Substitutions in an antibody Fv against a DUF6894 protein

A surface that mixes charged side chains with hydrophobic ones poses an awkward problem: a binder has to cover the nonpolar groups without burying a charge that has no partner. The site considered here, on a DUF6894 domain-containing protein from Methylobacteriaceae, spreads that mixture across strands, loops and part of a helix.

Target sequence: MPVFFFDVCARGRLETDETGLELASAEAAYLEAYAAIPGLTAELLRAGDQAVGYSFVVTNEAERVLFEIPFHEILGRP

Starting Fv: VH: EVTLKESGPALVKPTQTLTLTCTFSGFSLSTPSMLVGWIRQPPGKALEWLANITWRDKKTYNPSLKNRLTISKDTSKNQVVLTMTNMDPVDTATYYCARRGRIPFDVWGQGTMVTVSS VL: DIQMTQSPSSLSASVGDRVTITCLASEDISFLLAWYQQKPGKAPKLLIYAASTLHSGVPSRFSGSGSGTDYTLTISSLQPEDFATYYCQQYVSDPWTFGGGTKVEIK

Here is the predicted structure of the unmutated complex.
């Protein structure tokens, strides 16, 4: 199974995922990232930070970005 | 403003080695998630991806050409170099370098035409 | 390798026409598809990525759709500057591959 890395961009600073996850597809990786955002946002708020300016940058083993999900997008959706 | 420019010989003889240099400005290959790639296009034909080099020096190659390609970078000079061995007339094409970050190749060089003939 | 098949290979159209170009992948590419426009003697220009997201500065008459293996580029009202060759590209796996192109010509 392909491996996906869930890097976090924090207002221009990239924090790389050194472990990765084996998932069946890029769609599964998207869903995994999407599902993790509410919990991570809660941790940011608890620490006195905000979700604005944070995103998942999901990459493959070749270090190529497949997609980006802003944390704000799932919390602020109309 | 982001720009890239390809340089190298316009004419190469069969069996010779081609060396192309991509010189860029307006971005750094030290920027996280950034990469520079090489793509070629034979006259009147489709685009073909050749190789990428990433901000952490990860190199990937088109498997059909892997044994003939070498990619490297000099981050201090804002340059990426592609070397292709054993050139053949079928390798006649326009060669582009392009950058990519979180969006697919969004800025391309103007391209350089390389003709392989005797 | 994922093969990208574009259709038609060429078409003739008039200014104001609605133009549709299709791109078929040989396997699921999970919406990781880009569309490029290329004019003669020029480098390709990115139009759309992630199947449907318009790149900055691209006119709203361009749109993309599709999922799985089937993707479409639509130009809702063709303009004189839109006569060009269009390429799709998958970026889900190596090697990245492009479609054969669709040349849009003035009738």
């Amino acid at each position: 199974m392909p491996v996906f890395f869930f890097d976090v961009c924090a207002r221009g600073r990239l924090e790389t995922d050194e472990t990765g996850l084996e998932l069946a597809s890029a769609e599964a990786a998207y869903l995994e990232a999407y599902a993790a955002i509410p919990g991570l946002t809660a941790e940011l708020l608890r620490a006195g930070d905000q979700a604005v300016g944070y995103s998942f940058v999901v990459t493959n083993e070749a270090e190529r970005v497949l997609f980006e999900i802003p944390f704000h997008e799932i919390l602020g959706r109309p | 403003e982001v720009t890239l420019k390809e340089s190298g010989p316009a004419l190469v003889k069969p069996t010779q080695t081609l060396t192309l240099t991509c010189t860029f400005s307006g971005f750094s290959l030290s920027t996280p998630s950034m990469l520079v790639g090489w793509i070629r296009q034979p006259p009147g034909k489709a685009l073909e991806w050749l190789a990428n080099i990433t901000w952490r020096d990860k190199k990937t190659y088109n498997p059909s050409l892997k044994n003939r390609l070498t990619i490297s970078k000099d981050t201090s000079k804002n340059q990426v170099v592609l070397t292709m061995t054993n050139m053949d007339p079928v390798d006649t094409a326009t060669y582009y370098c392009a950058r990519r970050g979180r969006i697919p190749f969004d800025v391309w060089g103007q391209g350089t035409m390389v003709t392989v003939s005797s | 390798d994922i093969q990208m098949t574009q259709s038609p290979s060429s078409l003739s159209a008039s200014v104001g026409d609605r133009v549709t170009i299709t791109c078929l992948a040989s396997e699921d590419i999970s919406f990781l598809l880009a569309w490029y426009q290329q004019k003669p003697g020029k480098a390709p220009k990115l139009l759309i990525y992630a199947a449907s997201t318009l790149h900055s500065g691209v006119p709203s008459r361009f749109s993309g759709s599709g999922s799985g293996t089937d993707y479409t580029l639509t130009i809702s009202s063709l303009q004189p500057e839109d006569f060009a060759t269009y390429y799709c590209q998958q970026y889900v796996s190596d090697p990245w591959t492009f479609g054969g192109g669709t040349k849009v010509e003035i009738k």

All structures and binding outcomes described here were predicted computationally, and none was measured. Each mutant in this ranked series was made from, and compared with, the best design at that point, called the baseline. Binder residues are marked HC for the heavy chain or LC for the light chain, and unmarked residues belong to the target. Numbering runs sequentially along each chain and follows no antibody scheme.

1. HC G101F put an aromatic ring on a CDR-H3 glycine that had only grazed the target's Val65. Following this substitution, the complex showed impaired predicted binding, and the starting design remained the baseline. The mutant could not be placed reliably on the target. The loop may have lacked room for a ring, or needed a backbone conformation that glycine adopts more easily.

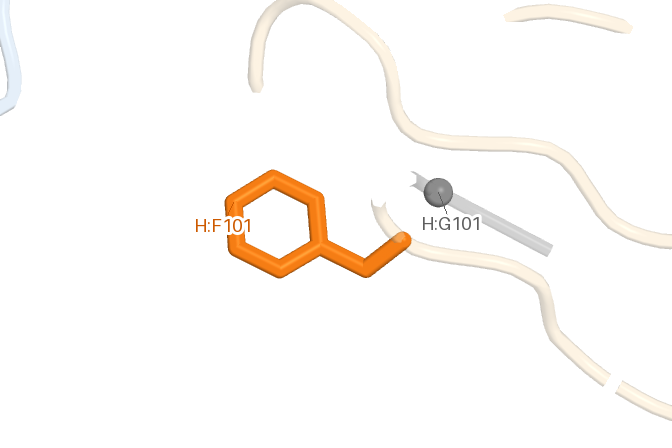
HC G101F is shown with the old residue in gray and the new in orange, with no target residue (blue in the close-ups) near enough to be drawn. Each close-up shows one of several predicted models, with close polar atoms joined by dashes; the text counts only contacts that most of the models share.

2. HC L35P replaced a CDR-H1 leucine that lay against Arg64, in a target loop. Once proline was introduced, the modelled interaction weakened, and the mutant was set aside. No dependable binding mode emerged. Proline has less reach than leucine and no backbone NH, so either packing or local structure could have suffered.

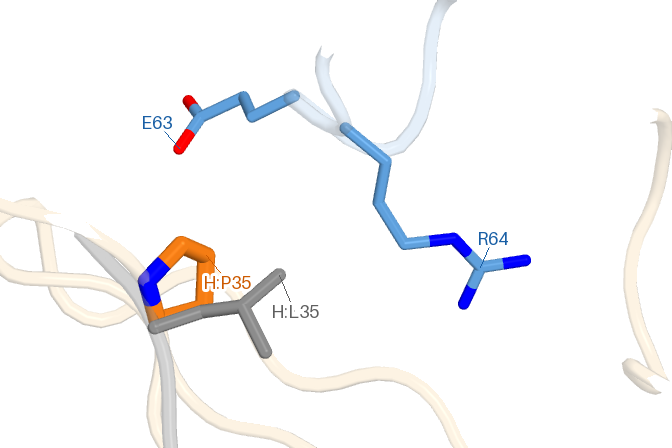
HC L35P is overlaid on the baseline pose beside Glu63 and Arg64.

3. LC F31S exchanged a CDR-L1 phenylalanine, which rested on Glu27 in the target helix, for a small polar residue. Carrying serine, the binder was predicted to bind less well than the baseline, which was kept. Its position on the target was uncertain, but loss of nonpolar bulk beside the helix was a plausible cause.

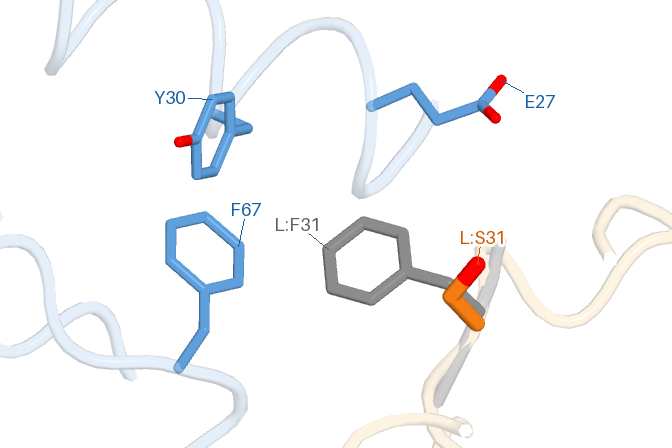
LC F31S is overlaid on the baseline pose with Glu27, Tyr30 and Phe67.

4. HC T54Y enlarged a CDR-H2 threonine that both packed against Glu63 and hydrogen-bonded to it. Following the substitution, computed binding was poorer, and threonine stayed. There was no trustworthy pose to inspect. Tyrosine also has a hydroxyl, but holds it much farther from the backbone, probably too far to preserve the same bond.

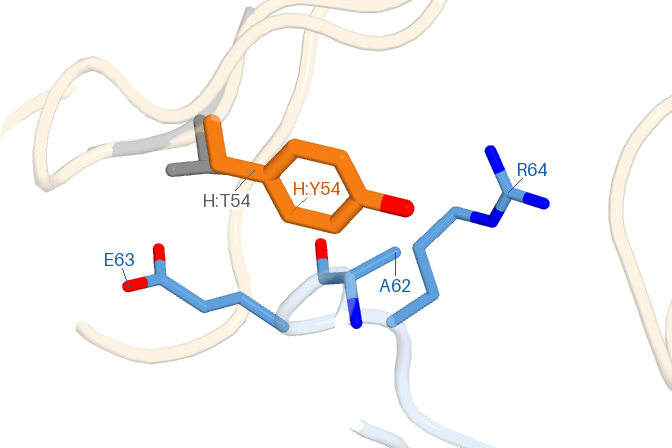
HC T54Y is superimposed on the baseline pose near Ala62, Glu63 and Arg64.

5. HC L35F + HC N52Q altered the leucine that lay against Arg64 and a CDR-H2 asparagine that just brushed it. Once both were introduced, the predicted interaction weakened, and neither was retained. The complex had no well-defined arrangement. Larger side chains may have crowded Arg64, although the effect could not be assigned to either substitution.

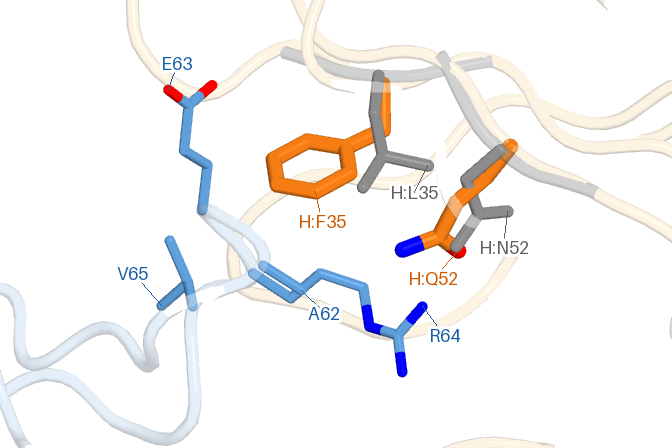
HC L35F + HC N52Q is laid onto the baseline pose alongside Ala62, Glu63, Arg64 and Val65.

6. HC R100H changed a CDR-H3 arginine that hydrogen-bonded to the backbone of Val65. Carrying histidine, the binder was greatly improved in predicted binding and became the baseline. The ring packed against Val65 in place of that hydrogen bond. A compact ring probably suited the valine better than a long cation did, and removing positive charge near Arg64 may also have helped.

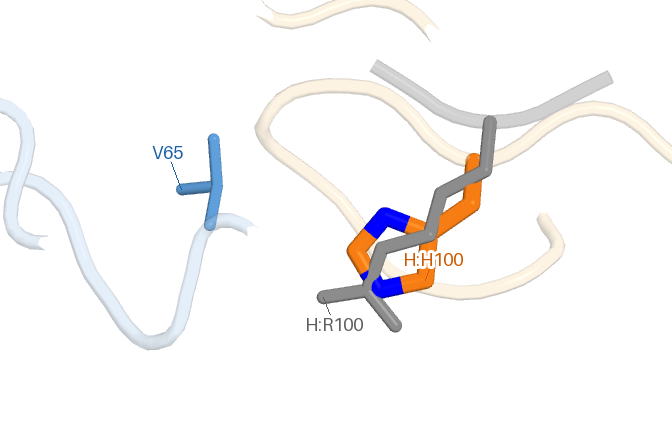
HC R100H is shown next to Val65.

7. LC T53D + LC V92I changed a CDR-L2 threonine with no persistent target contact and a CDR-L3 valine that skimmed Ala26, Asn60, Arg64 and Leu66. Following these substitutions, the complex showed impaired binding in the prediction, and the pair was dropped. LC Asp53 found no steady partner, while the backbone of LC Ile92 hydrogen-bonded to Arg64. Elsewhere, HC Arg56 gained a hydrogen bond to Thr16 but lost its salt bridge to Glu63. That trade may have been costly, though neither substitution was tested alone.

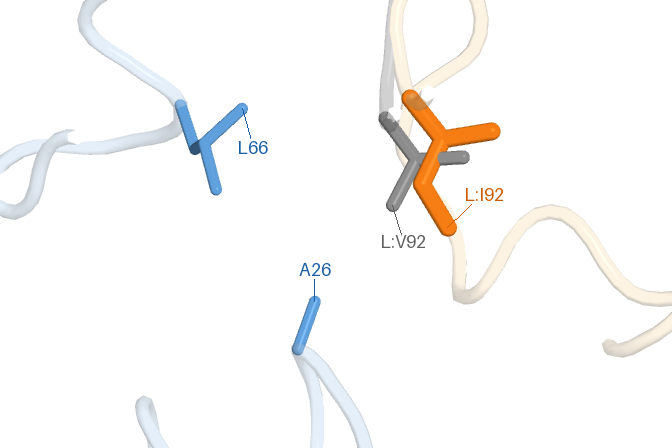
LC V92I is shown with Ala26 and Leu66.

8. HC R56N replaced the CDR-H2 arginine that, in the baseline, formed salt bridges to Glu18 and Glu63 and lay along the latter. Once asparagine was introduced, the computed interaction weakened sharply, so arginine was kept. The mutant had no reliable placement. A short, neutral amide presumably could neither span these acidic loop residues nor balance their charge.

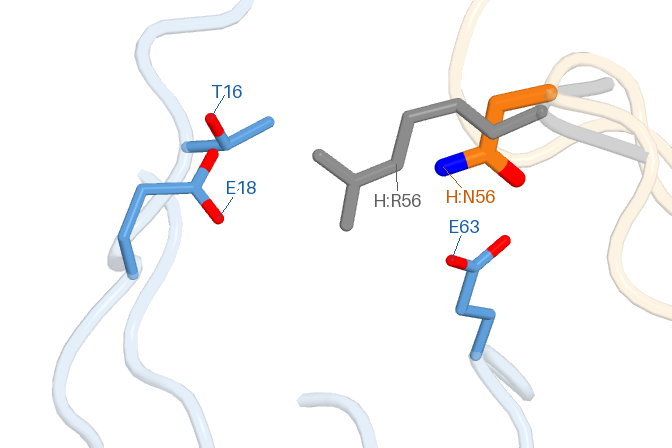
HC R56N is overlaid on the baseline pose among Thr16, Glu18 and Glu63.

9. HC S33H + HC H100Y changed a CDR-H1 serine in marginal contact with Leu14, Val57 and Val65, along with the histidine resting on Val65. Carrying both, the binder was predicted to bind better and became the baseline. HC His33 hydrogen-bonded to Asp7 and packed against Val57 and Val65. HC Tyr100 kept the Val65 packing and hydrogen-bonded to that residue's backbone, while HC Trp55 lost its contact with Thr16. Rings that combine nonpolar surface with a polar group likely suited this patch, but the credit belonged to the pair.

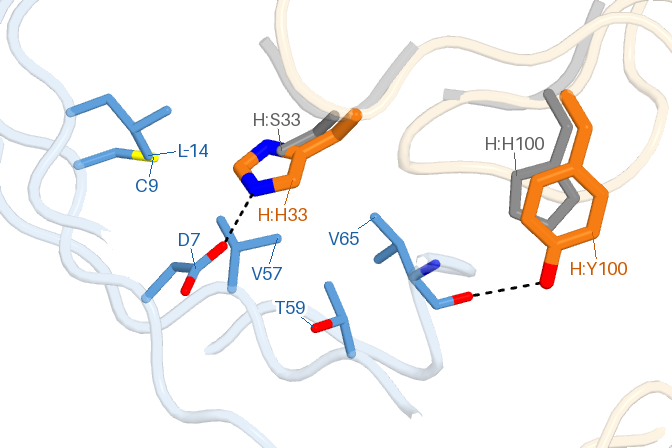
HC S33H + HC H100Y is shown with Asp7, Leu14, Val57, Val65 and their neighbors.

10. LC W96L reduced the size of a CDR-L3 tryptophan that pressed against Arg64. Following this substitution, the complex showed improved modelled binding, and the mutant was carried forward as the baseline. Leucine still packed against Arg64. In addition, HC Tyr100 gained a hydrogen bond to Arg64, HC Thr60 settled against Ala62, and LC Ser30 hydrogen-bonded to the backbone of Glu27. The smaller side chain may have allowed both chains to seat more closely.

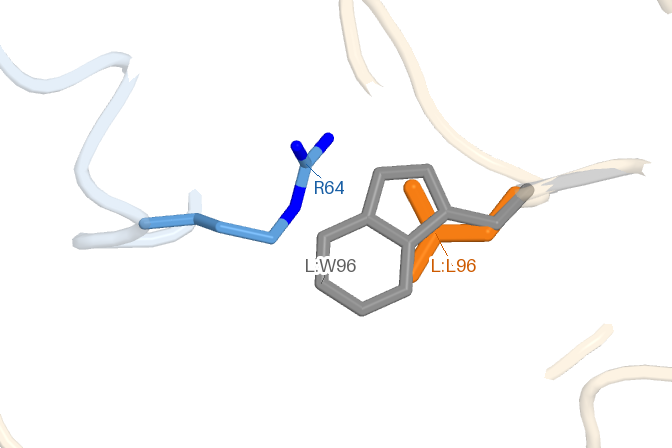
LC W96L is shown beside Arg64.

11. LC F31M put a flexible side chain in place of the phenylalanine, which by now lay against Tyr30 and Phe67. Once methionine was introduced, the predicted interaction persisted about unaltered, and the baseline stood. Methionine made no lasting target contact, so the contacts did not explain why it was tolerated when serine had not been. Nonpolar bulk may have mattered, but serine was also tested in a different background.

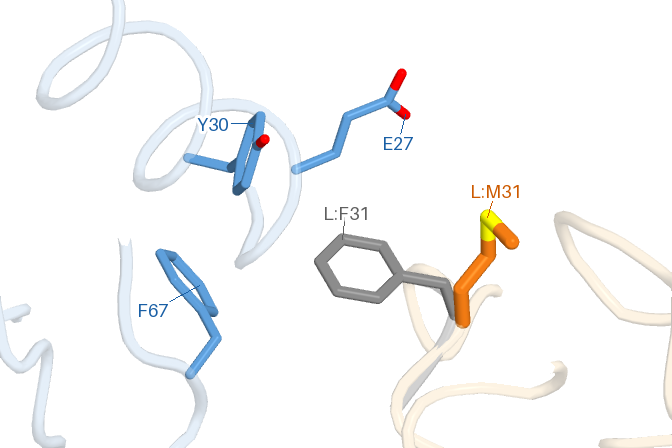
LC F31M is shown with Glu27, Tyr30 and Phe67.

12. HC L35I + LC D94R changed the leucine packed against Arg64 and the CDR-L3 aspartate that formed a salt bridge with it. Carrying this pair, the binder was predicted to bind far less well than the baseline and was set aside. No credible pose was obtained. Placing a cation where Arg64 had met a carboxylate was the likeliest cause, although the branching of isoleucine close to the backbone could have contributed.

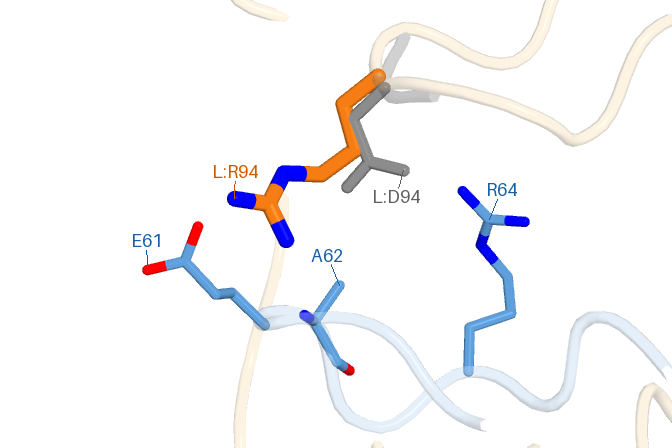
LC D94R is superimposed on the baseline pose near Glu61, Ala62 and Arg64.

13. HC R102K replaced a CDR-H3 arginine that lay across the strand residues Cys9, Val57 and Glu68 and formed a salt bridge to the glutamate. Following the substitution, computed binding was essentially unchanged, and arginine stayed. Lysine lost the Cys9 contact but preserved the other packing and the salt bridge, suggesting that a long, positively charged side chain was sufficient.

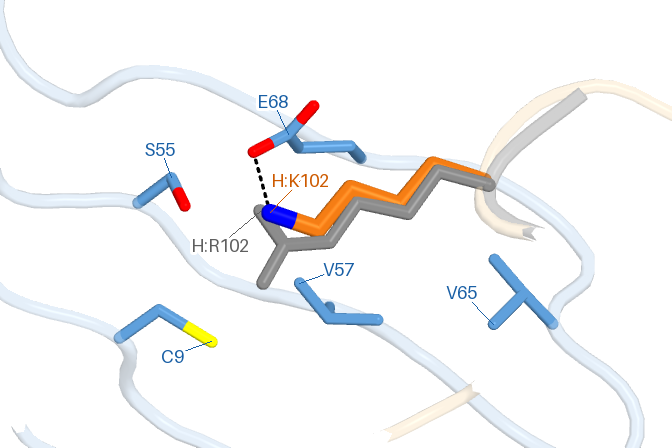
HC R102K is shown with Cys9, Ser55, Val57, Val65 and Glu68.

14. HC T60S + LC H55Q altered the CDR-H2 threonine resting on Ala62 and a CDR-L2 histidine with no consistent target contact. Once both were introduced, the modelled interaction remained much the same, and neither was adopted. HC Ser60 only grazed Ala62, and LC Gln55 also lacked a steady partner. The packing supplied by the threonine methyl group was probably worth little.

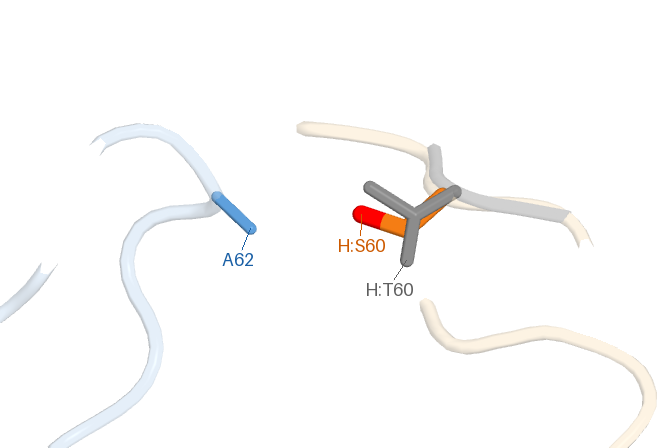
HC T60S is shown next to Ala62.

15. HC T60N placed an amide at the same position, where threonine touched Ala62. Carrying asparagine, the binder was about level with the baseline in predicted binding, so threonine was retained. HC Asn60 packed against Ala62 and hydrogen-bonded to its backbone. HC Asn52 gained a hydrogen bond to Arg64, and the LC Val92 backbone gained one to the target's Asn60, while HC Tyr100 and the LC Tyr91 backbone lost theirs to Arg64. These gains and losses appeared to cancel.

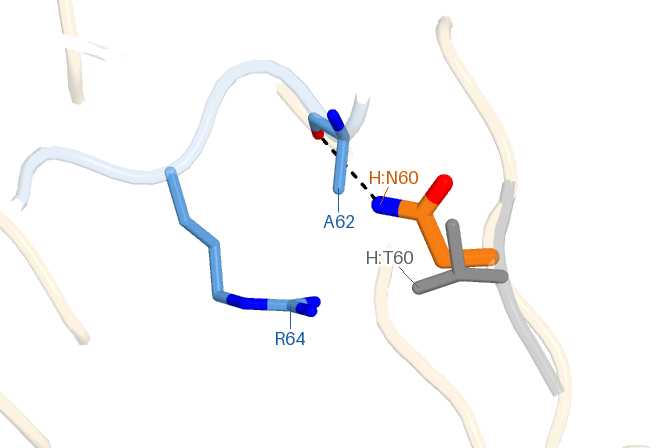
HC T60N is shown with Ala62 and Arg64.

The best design overall was mutant 10, which differed from the start by HC S33H + HC R100Y + LC W96L. Its predicted binding was far better than that of the starting Fv, and its interface was modelled with confidence.

Final Fv: VH: EVTLKESGPALVKPTQTLTLTCTFSGFSLSTPHMLVGWIRQPPGKALEWLANITWRDKKTYNPSLKNRLTISKDTSKNQVVLTMTNMDPVDTATYYCARYGRIPFDVWGQGTMVTVSS VL: DIQMTQSPSSLSASVGDRVTITCLASEDISFLLAWYQQKPGKAPKLLIYAASTLHSGVPSRFSGSGSGTDYTLTISSLQPEDFATYYCQQYVSDPLTFGGGTKVEIK

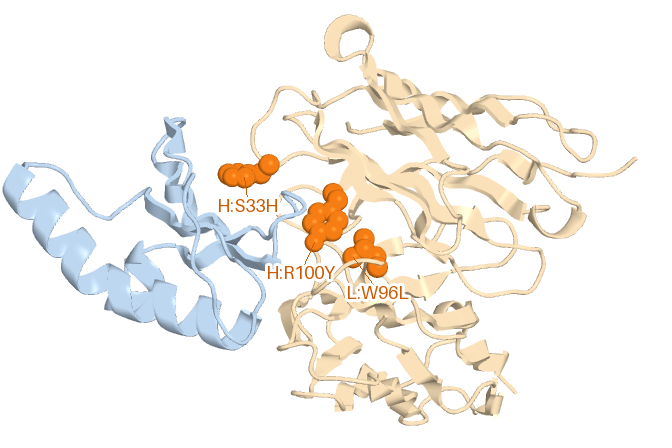
The whole final complex is shown with the target in pale blue, the binder in pale orange, and the side chains of HC His33, HC Tyr100 and LC Leu96 as orange spheres.

Taken together, the predictions favored a binder organized around the target loop bearing Glu63, Arg64 and Val65. Near Val65 they preferred rings with polar groups: histidine was much better than arginine at HC 100, and tyrosine there together with HC His33 was better still. Around Arg64 they favored leucines at HC 35 and LC 96, with a negative charge at LC 94, although that aspartate was only changed as part of a pair. The target's glutamates were best met by long cations, with HC Arg56 bridging Glu18 and Glu63 and either arginine or lysine at HC 102 facing Glu68. A short hydrogen-bonding side chain suited HC 54, and a sizeable nonpolar one suited LC 31, while HC 60 accepted threonine, serine or asparagine.

The predictions disfavored large aromatic rings at HC 54 and HC 101, proline at HC 35, serine at LC 31, and joint enlargement of HC 35 and HC 52. The largest predicted losses came in mutants that removed the charge at HC 56 or reversed it at LC 94, making those salt bridges the first features to preserve.